# Substitutions in a minibinder against a Penaeus centrosomal protein

The target was the centrosomal protein of 170 kDa-like from Penaeus shrimp, possibly just one domain of it. Its site combined a largely hydrophobic helical stretch near the C-terminus with neighboring strands and loops. All structures and effects described here came from computation, and none was measured experimentally.

Target sequence: MDDTQALECTQALPADWDEDDDNNSGEKRIVAWLEIEGVRHEIFEGETKIGRDQATCGIVLQNKVLSKEHALFDIEGETHTLADLGSMNKTRIGKMVLKPKVRYALHGEEQIRFGDIRAKYIINEKWLFHYVDYGLLC

Starting binder, 83 residues: SPLSAKELPRRIIRLAREARRSGMSRKQIREIAERALEAIKEGREILRKLGIPAPANESASEPEIRMYREAIRIFEEAIRANQ

Predicted complex (target, then binder):
């Protein structure tokens, strides 16, 4: 039995999915929120920096406790990570101080500190229905 | 081979298609997805209770893999039971 070629609908690759799945009224999908002092900052697929620098950070807070580029959220698929970018006042998950430039996994509901600024990381769990709906289109 | 957070979406897409081809309605498939989501939420709470942040790897941790496998199992069992 020779299985030389089999082309099916299963060729819808994840990369095509990620780049072309703008089905929800043309808006980017929120994959998580970073809650700081009751304000939820939206986080999308890919990289998002937090810091004081308006030109390079997606989440900008004008607080001298933050470095210009303090920390980096990086979300690829359902992998959520946080890295400290060598900040002056450090980044913490719970009580643990992050090593600079090391990516740490986030699983949702973490208490994060950028210096003494408290934040909570909230994963948008509705992603599962999004993938189910995509499968049902084919 | 271990599941990863990157592979889970592809597996869910395929399972949804398989469920539909087996004759399940969209409503039935959504109900399966709701159960799978609850398993994922429970798994994330367990991961948080482990309490020590760890450097991320290319591969998922063992508790993370178990969480993803449980979600997959819920779909697979529902499809099997429909036959």
């Amino acid at each position: 039995m020779d299985d030389t070629q089999a082309l099916e609908c299963t060729q819808a690759l994840p990369a095509d999915w990620d780049e072309d799945d703008d089905n929800n009224s043309g808006e980017k999908r929120i994959v998580a929120w970073l809650e700081i002092e009751g304000v939820r900052h939206e986080i999308f697929e890919g990289e998002t920096k937090i810091g004081r620098d308006q030109a390079t950070c997606g989440i900008v807070l004008q607080n001298k406790v933050l470095s210009k580029e303090h920390a980096l959220f990086d979300i690829e698929g359902e992998t959520h990570t946080l890295a400290d970018l060598g900040s002056m006042n450090k980044t913490r998950i719970g009580k643990m101080v992050l090593k600079p430039k090391v990516r740490y996994a986030l699983h949702g509901e973490e208490q994060i500190r950028f210096g003494d600024i408290r934040a909570k990381y909230i994963i948008n769990e509705k992603w599962l229905f999004h993938y189910v709906d995509y499968g049902l289109l084919c | 081979s271990p599941l990863s957070a990157k592979e889970l979406p592809r597996r869910i897409i395929r399972l949804a298609r398989e469920a539909r081809r087996s004759g399940m309605s969209r409503k039935q498939i959504r109900e399966i997805a709701e159960r799978a989501l609850e398993a994922i939420k429970e798994g994330r709470e367990i991961l948080r209770k482990l309490g020590i942040p760890a450097p991320a790897n290319e591969s998922a941790s063992e508790p993370e893999i178990r969480m993803y496998r449980e979600a997959i199992r819920i779909f697979e069992e529902a499809i099997r039971a429909n036959q």

The binder had three helices. Helices 1 and 2 lay against the target's helical stretch, from Glu125 to Leu136, while the loop after helix 2 ran alongside target Arg103 to Ala105. In each round, a script made substitutions in the running best, and the variant was compared with that design.

## Round 1: P9R/A54R

Binder Pro9, in helix 1, rested on target Tyr131, and loop residue Ala54 formed a backbone hydrogen bond with target Ala105. With both changed to arginine, computed binding went down.

Arg54 kept that bond, but Arg9 left Tyr131 and hydrogen-bonded to the backbone of target Glu78. Losing the contact between proline and the aromatic ring may have cost more than the new bond returned.

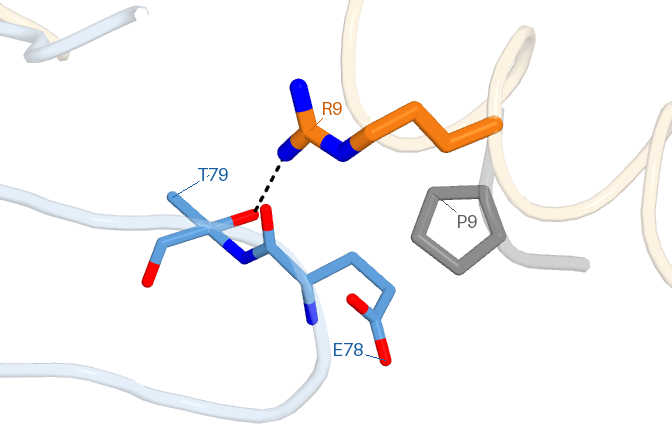
P9R near target Glu78 and Thr79, with the old binder laid onto the new pose; in the close-ups, old side chains are gray, new ones orange and target residues blue. Dashes in these pictures mark polar contacts in a single prediction; the text counts only contacts that most of the models share.

## Round 2: A5S/P9R

Binder Ala5, in the N-terminal loop, only grazed target Glu78, while Pro9 lay on target Tyr131. Predicted binding was much weaker after this pair.

The variant could not be placed reliably, so its contacts offered no explanation. Both substitutions made this end of the binder more polar.

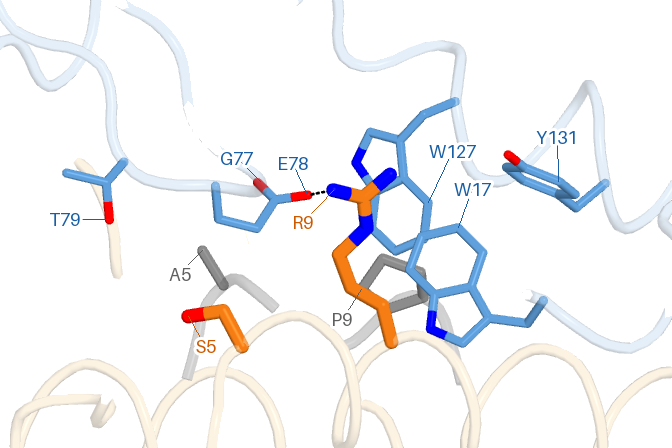
A5S and P9R with target Trp17, Gly77, Glu78, Thr79, Trp127 and Tyr131.

## Round 3: P9R/L50Q

The replacement of Pro9, against target Tyr131, was now paired with a change at Leu50, a helix 2 residue with no lasting target contact. This was predicted to weaken binding greatly.

Arg9 touched target Trp127 and formed a salt bridge with Glu78, but again left Tyr131. Gln50 stayed off the target, and binder Pro55 lost target Tyr104. P9R was never tested alone, but three losses with different partners suggested that a compact, nonpolar residue suited this spot. The starting design remained the running best.

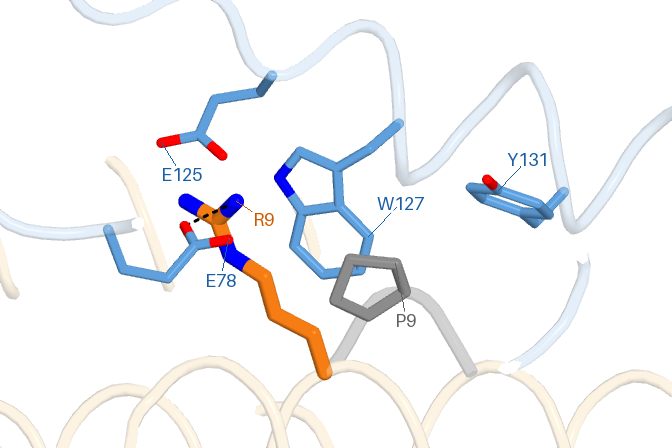
P9R with target Glu78, Glu125, Trp127 and Tyr131.

## Round 4: L47N/R48K

In helix 2, Leu47 leaned on target His107 and Arg48 on target Glu109. Computed binding dropped sharply, and the variant was set aside.

No dependable binding arrangement emerged. Lysine preserved the charge, whereas asparagine removed hydrophobic cover from His107 and tends to destabilize helices. That made L47N the likelier culprit, although this was only an inference.

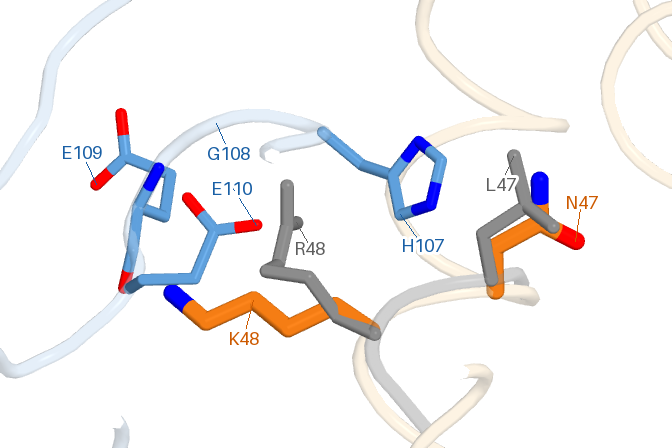
L47N and R48K, laid onto the earlier design's pose, with target His107, Gly108, Glu109 and Glu110.

## Round 5: R30Y/Y68R

Arg30, in helix 2, lay against target Phe129, and Tyr68, in helix 3, just brushed target Glu78. Predicted binding was stronger, and this variant became the running best.

Tyr30 contacted target Phe129, Val132 and Asp133 and hydrogen-bonded to Asp133. Tyrosine plausibly fitted because its ring could cover hydrophobic surface while its hydroxyl met the acid beside it. Arg68 had no consistent target contact, though an indirect contribution could not be excluded.

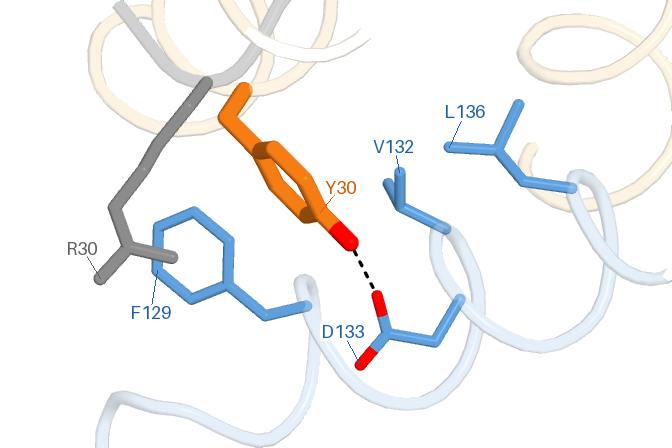
R30Y with target Phe129, Val132, Asp133 and Leu136.

## Round 6: K6S/L37R

Lys6, in the binder's N-terminal loop, formed a salt bridge with target Glu76. Leu37, in helix 2, touched target Glu125, Leu128 and Phe129. Computed binding was essentially unchanged, so the running best stayed.

Ser6 gave up its salt bridge, while Arg37 gained one with Glu125, kept Phe129 and lost Leu128. Gains and losses may have canceled, or neither position was very demanding.

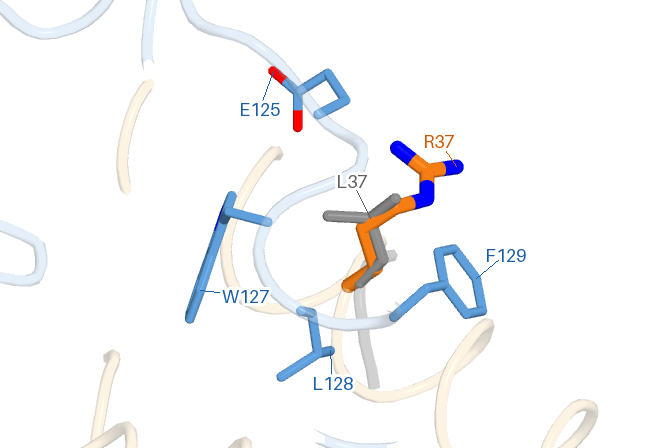
L37R with target Glu125, Trp127, Leu128 and Phe129.

## Round 7: K6L/A56R

Binder Lys6 again started out paired with target Glu76, and loop residue Ala56 shared a backbone hydrogen bond with target Arg103. The substitutions were predicted to weaken binding and were dropped.

Leu6 made no persistent contact. Arg56 kept the backbone bond and reached target Thr79 and Thr81, hydrogen-bonding to Thr79, but brought its positive charge close to Arg103. Repulsion there may have outweighed the additions. Binder Tyr30 also lost target Phe129.

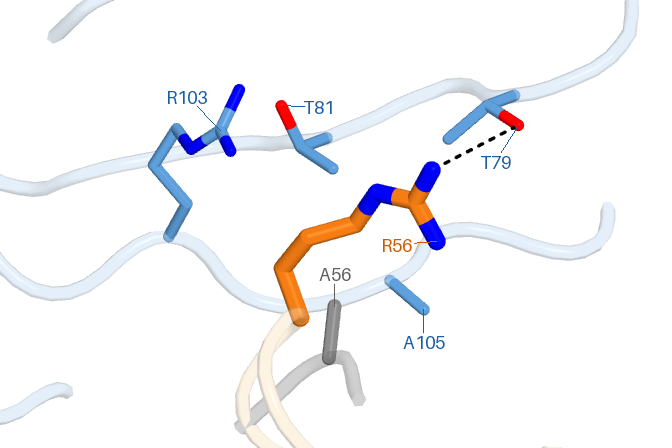
A56R with target Thr79, Thr81, Arg103 and Ala105.

## Round 8: L8V/R44E

Leu8, in helix 1, contacted target Trp127. Arg44, in helix 2, formed salt bridges with target Glu78 and Glu125 and touched Ile123. Computed binding fell steeply, and neither substitution was kept.

Val8 still reached Trp127, but Glu44 touched only target His107. Reversing the charge between acidic target residues was the probable cause, and a new salt bridge from binder Lys41 to Glu125 did not make up the loss.

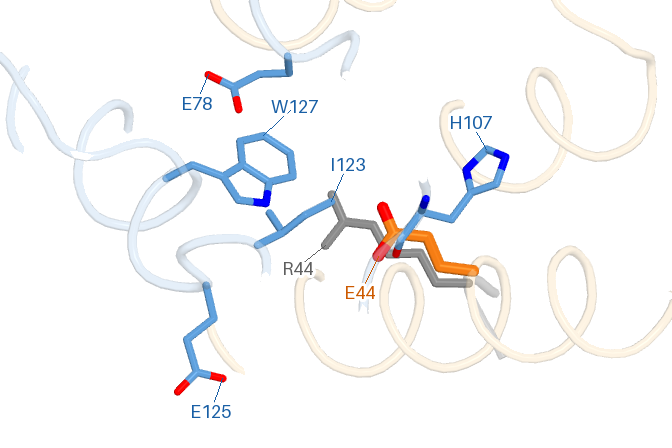
R44E with target Glu78, His107, Ile123, Glu125 and Trp127.

## Round 9: I29F/P53L

Ile29, in helix 2, sat against target Leu136, and loop residue Pro53 against target Ile93 and Met96. Predicted binding was far weaker, leaving the running best in place.

The modelled placement was too uncertain for contacts to be read. Both replacements were larger, so crowding at either spot was possible.

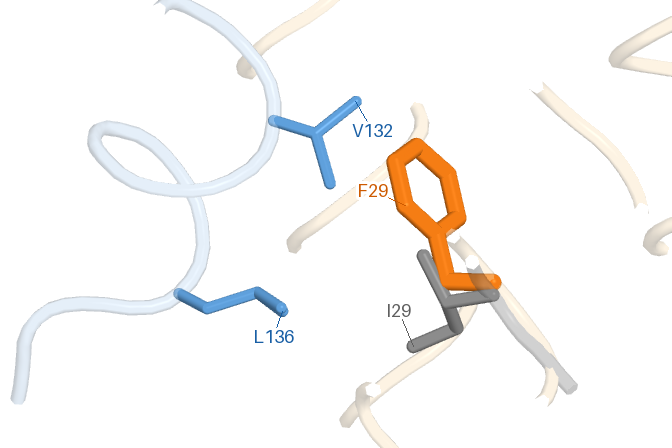
I29F, laid onto the earlier design's pose, with target Val132 and Leu136.

## Round 10: P53V/A54R

Binder Pro53 contacted target Ile93 and Met96, while Ala54, in the running best, only skimmed target Tyr104 and Ala105. Computed binding went up, and both substitutions were carried forward.

Val53 kept the hydrophobic contacts, and Arg54 made the backbone hydrogen bond to Ala105 seen in the starting design. Binder Arg44 also gained a hydrogen bond to the backbone of target His107. Valine, compact and comfortable in an extended chain, may have helped the loop align with the target, but credit could not be divided. The result also pointed toward P9R as the liability in round 1.

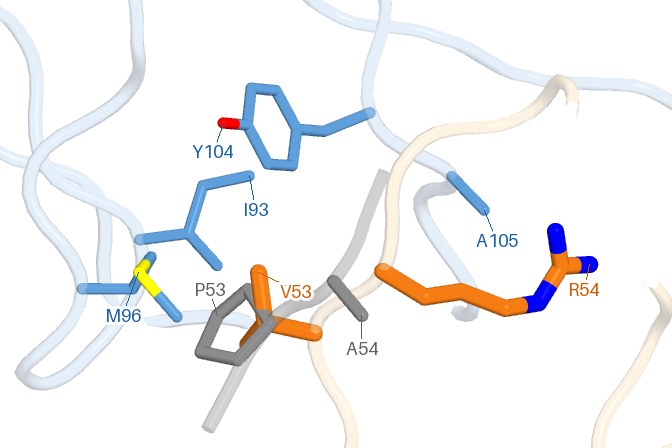
P53V and A54R with target Ile93, Met96, Tyr104 and Ala105.

## Round 11: R10K/E64Y

Arg10, in helix 1, touched target Trp17, and Glu64, in helix 3, lay against target His107 and hydrogen-bonded to it. Predicted binding was weaker, so the pair was discarded.

Lys10 lost Trp17, and Tyr64 retained the hydrogen bond without the close packing. Binder Leu8 and Ile12 also slipped off target Trp127 and Val132, respectively, suggesting that helix 1 was less well seated.

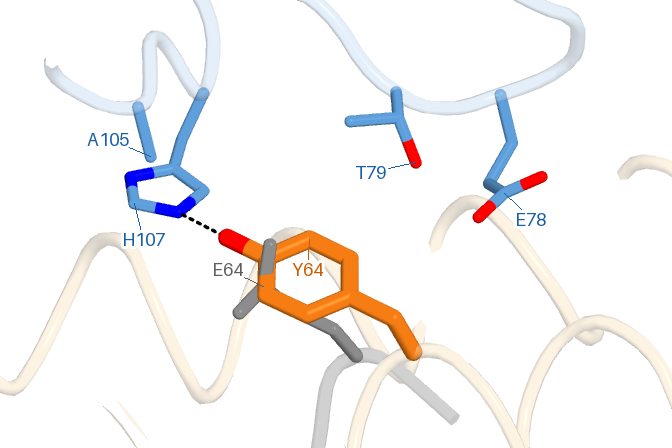
E64Y with target Glu78, Thr79, Ala105 and His107.

## Round 12: K6V/A33P

By now binder Lys6 made only glancing contact with target Glu76 and Thr79. Ala33, in helix 2, rested on target Phe129. Computed binding held about level, and the running best was retained.

Val6 remained peripheral, while Pro33 touched target Leu128, Phe129 and Val132. Proline usually strains a helix, which may have offset the added hydrophobic contact.

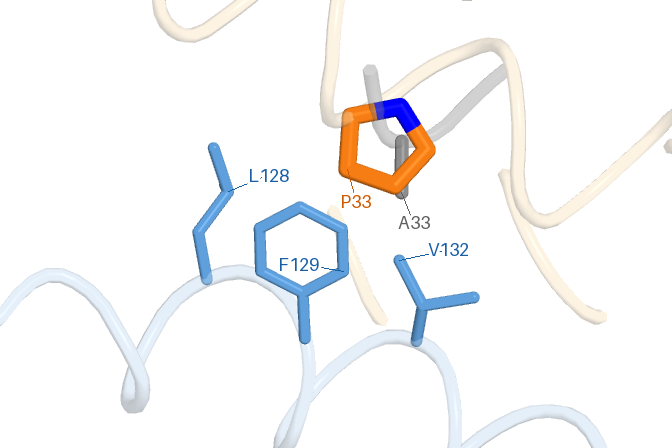
A33P with target Leu128, Phe129 and Val132.

## Round 13: K41Y/R54M

Lys41, in helix 2, touched target Glu125, and loop residue Arg54 held the backbone bond to target Ala105. Computed binding went down, and the variant was not kept.

Tyr41 and Met54 preserved those same contacts, so the local picture explained little. The pair did remove positive charge facing an acidic target, and binder Arg44 lost its bond to the backbone of target His107.

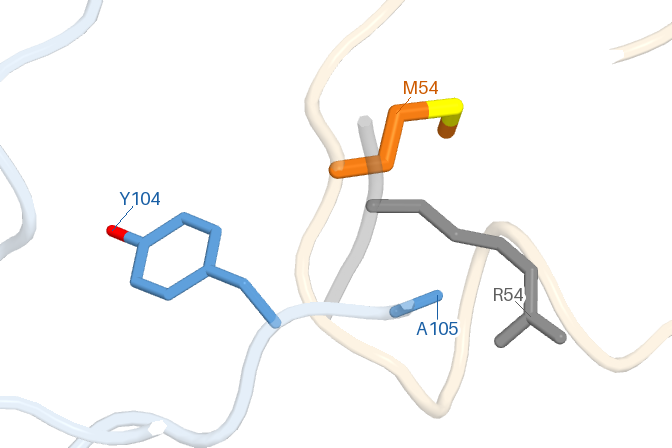
R54M with target Tyr104 and Ala105.

## Round 14: R21E/I29L

Arg21, in helix 1, was marginally in touch with target Thr10 and Cys138, while Ile29, in helix 2, contacted target Leu136. This pair was predicted to strengthen binding and became the running best.

Glu21 stayed clear of the target, but Leu29 reached Val132 as well as Leu136. Nearby, binder Arg26 gained a salt bridge with target Asp133, and Arg20 took over its hydrogen bond to the Leu136 backbone. Leucine's different branching may have improved the fit without adding bulk, although R21E could also have contributed.

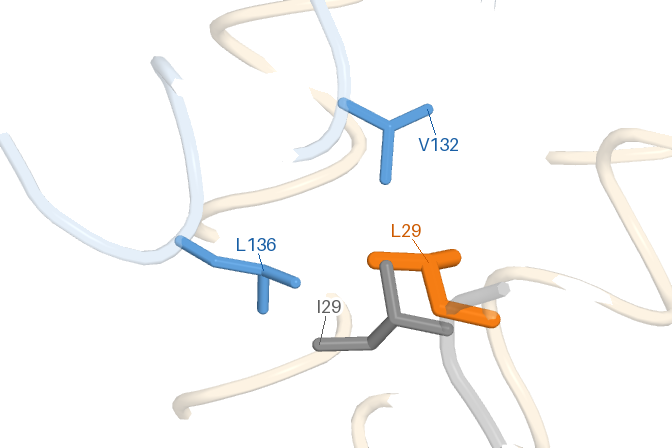
I29L with target Val132 and Leu136.

## Round 15: A16L/P55F

Ala16, in helix 1, nestled against target Val132 and Gly135, and loop residue Pro55 against target Val102 and Tyr104. Predicted binding was much weaker, and both substitutions were rejected.

Phe55 kept its predecessor's contacts and added target Lys99, while Leu16 traded Gly135 for Tyr131. Binder Leu8 lost target Trp127, and Ile12 lost Tyr131 and Val132. This suggested that leucine wedged helix 1 away, though losing proline's rigidity in the loop may also have mattered.

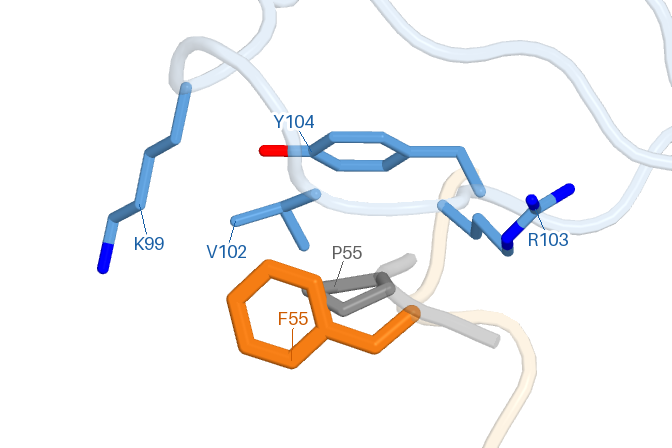
P55F with target Lys99, Val102, Arg103 and Tyr104.

## Round 16: A5Y/L29Y

Ala5, in the N-terminal loop, lightly brushed target Glu78 and Thr79, and Leu29, in helix 2, covered target Val132 and Leu136. Computed binding went down by a large margin, so the running best stood.

Tyr5 contacted target Gly77 and Glu78, binder Pro9 lost Glu78, and Tyr29 kept leucine's partners. The contacts did not explain so large a drop. Together with round 9, it hinted that an aromatic ring was too bulky at position 29.

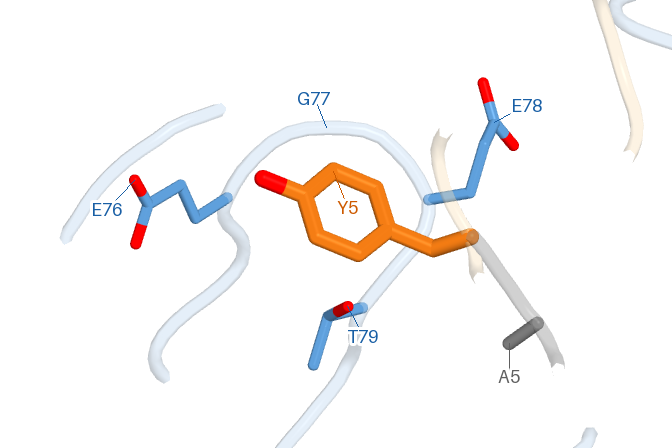
A5Y with target Glu76, Gly77, Glu78 and Thr79.

## Round 17: R44H/R54L

Arg44, in helix 2, touched target His107 and Gly108, hydrogen-bonded to the His107 backbone and formed a salt bridge with Glu125. Loop residue Arg54 was backbone-bonded to target Ala105. The pair was predicted to weaken binding severely and was not adopted.

Leu54 kept its bond, but His44 retained only contact with His107. As in round 8, binder Lys41 picked up Glu125 without rescuing the design. Position 44 appeared to need arginine's reach and charge, though R54L may have shared the blame.

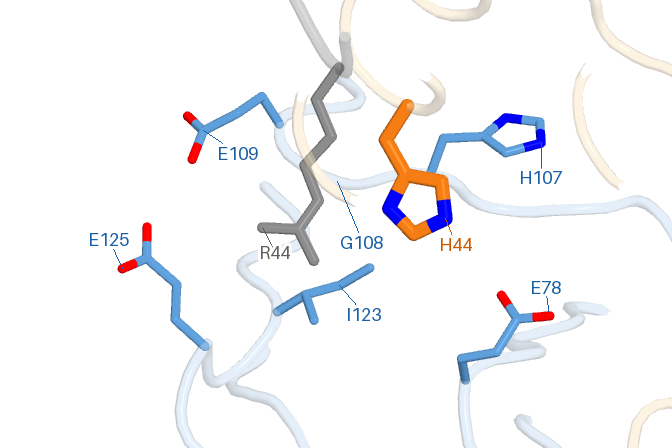
R44H with target Glu78, His107, Gly108, Glu109, Ile123 and Glu125.

## The overall best design

The best design came from round 14 and carried R21E/I29L/R30Y/P53V/A54R/Y68R. Its predicted binding was far stronger than that of the starting design, and its interface was modelled with confidence.

Final binder: SPLSAKELPRRIIRLAREARESGMSRKQLYEIAERALEAIKEGREILRKLGIVRPANESASEPEIRMRREAIRIFEEAIRANQ

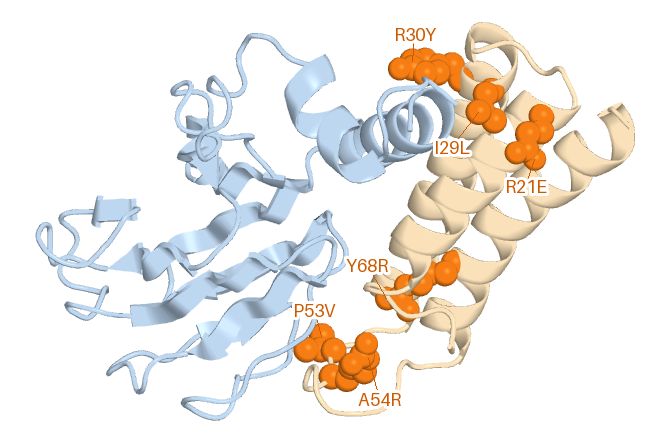
The whole final complex, with the target pale blue, the binder pale orange and side chains that differ from the start as orange spheres.

## What this target wants from a binder

The predictions favored close hydrophobic coverage of the target's Trp127 to Leu136 stretch. Binder Leu8, Pro9, Ile12, Ile13, Ala16, Ala33, Ile40 and Phe75 supplied much of it, with compact side chains apparently preferred at 9 and 16. Leucine at 29 and tyrosine at 30 extended this coverage, with Tyr30 and Arg26 also engaging target Asp133.

Around target His107 and Glu125, the favored designs kept binder Arg44, flanked by Leu47 and Glu64. In the loop, they had a compact hydrophobic residue at 53, arginine at 54, proline at 55 and alanine at 56, with backbone hydrogen bonds to target Arg103 and Ala105.

The predictions argued against arginine at binder position 9, bulk at 16, aromatic rings at 29, a short or acidic residue at 44, and positive charge beside target Arg103. Because every substitution came paired with another, these single-position preferences remained inferences.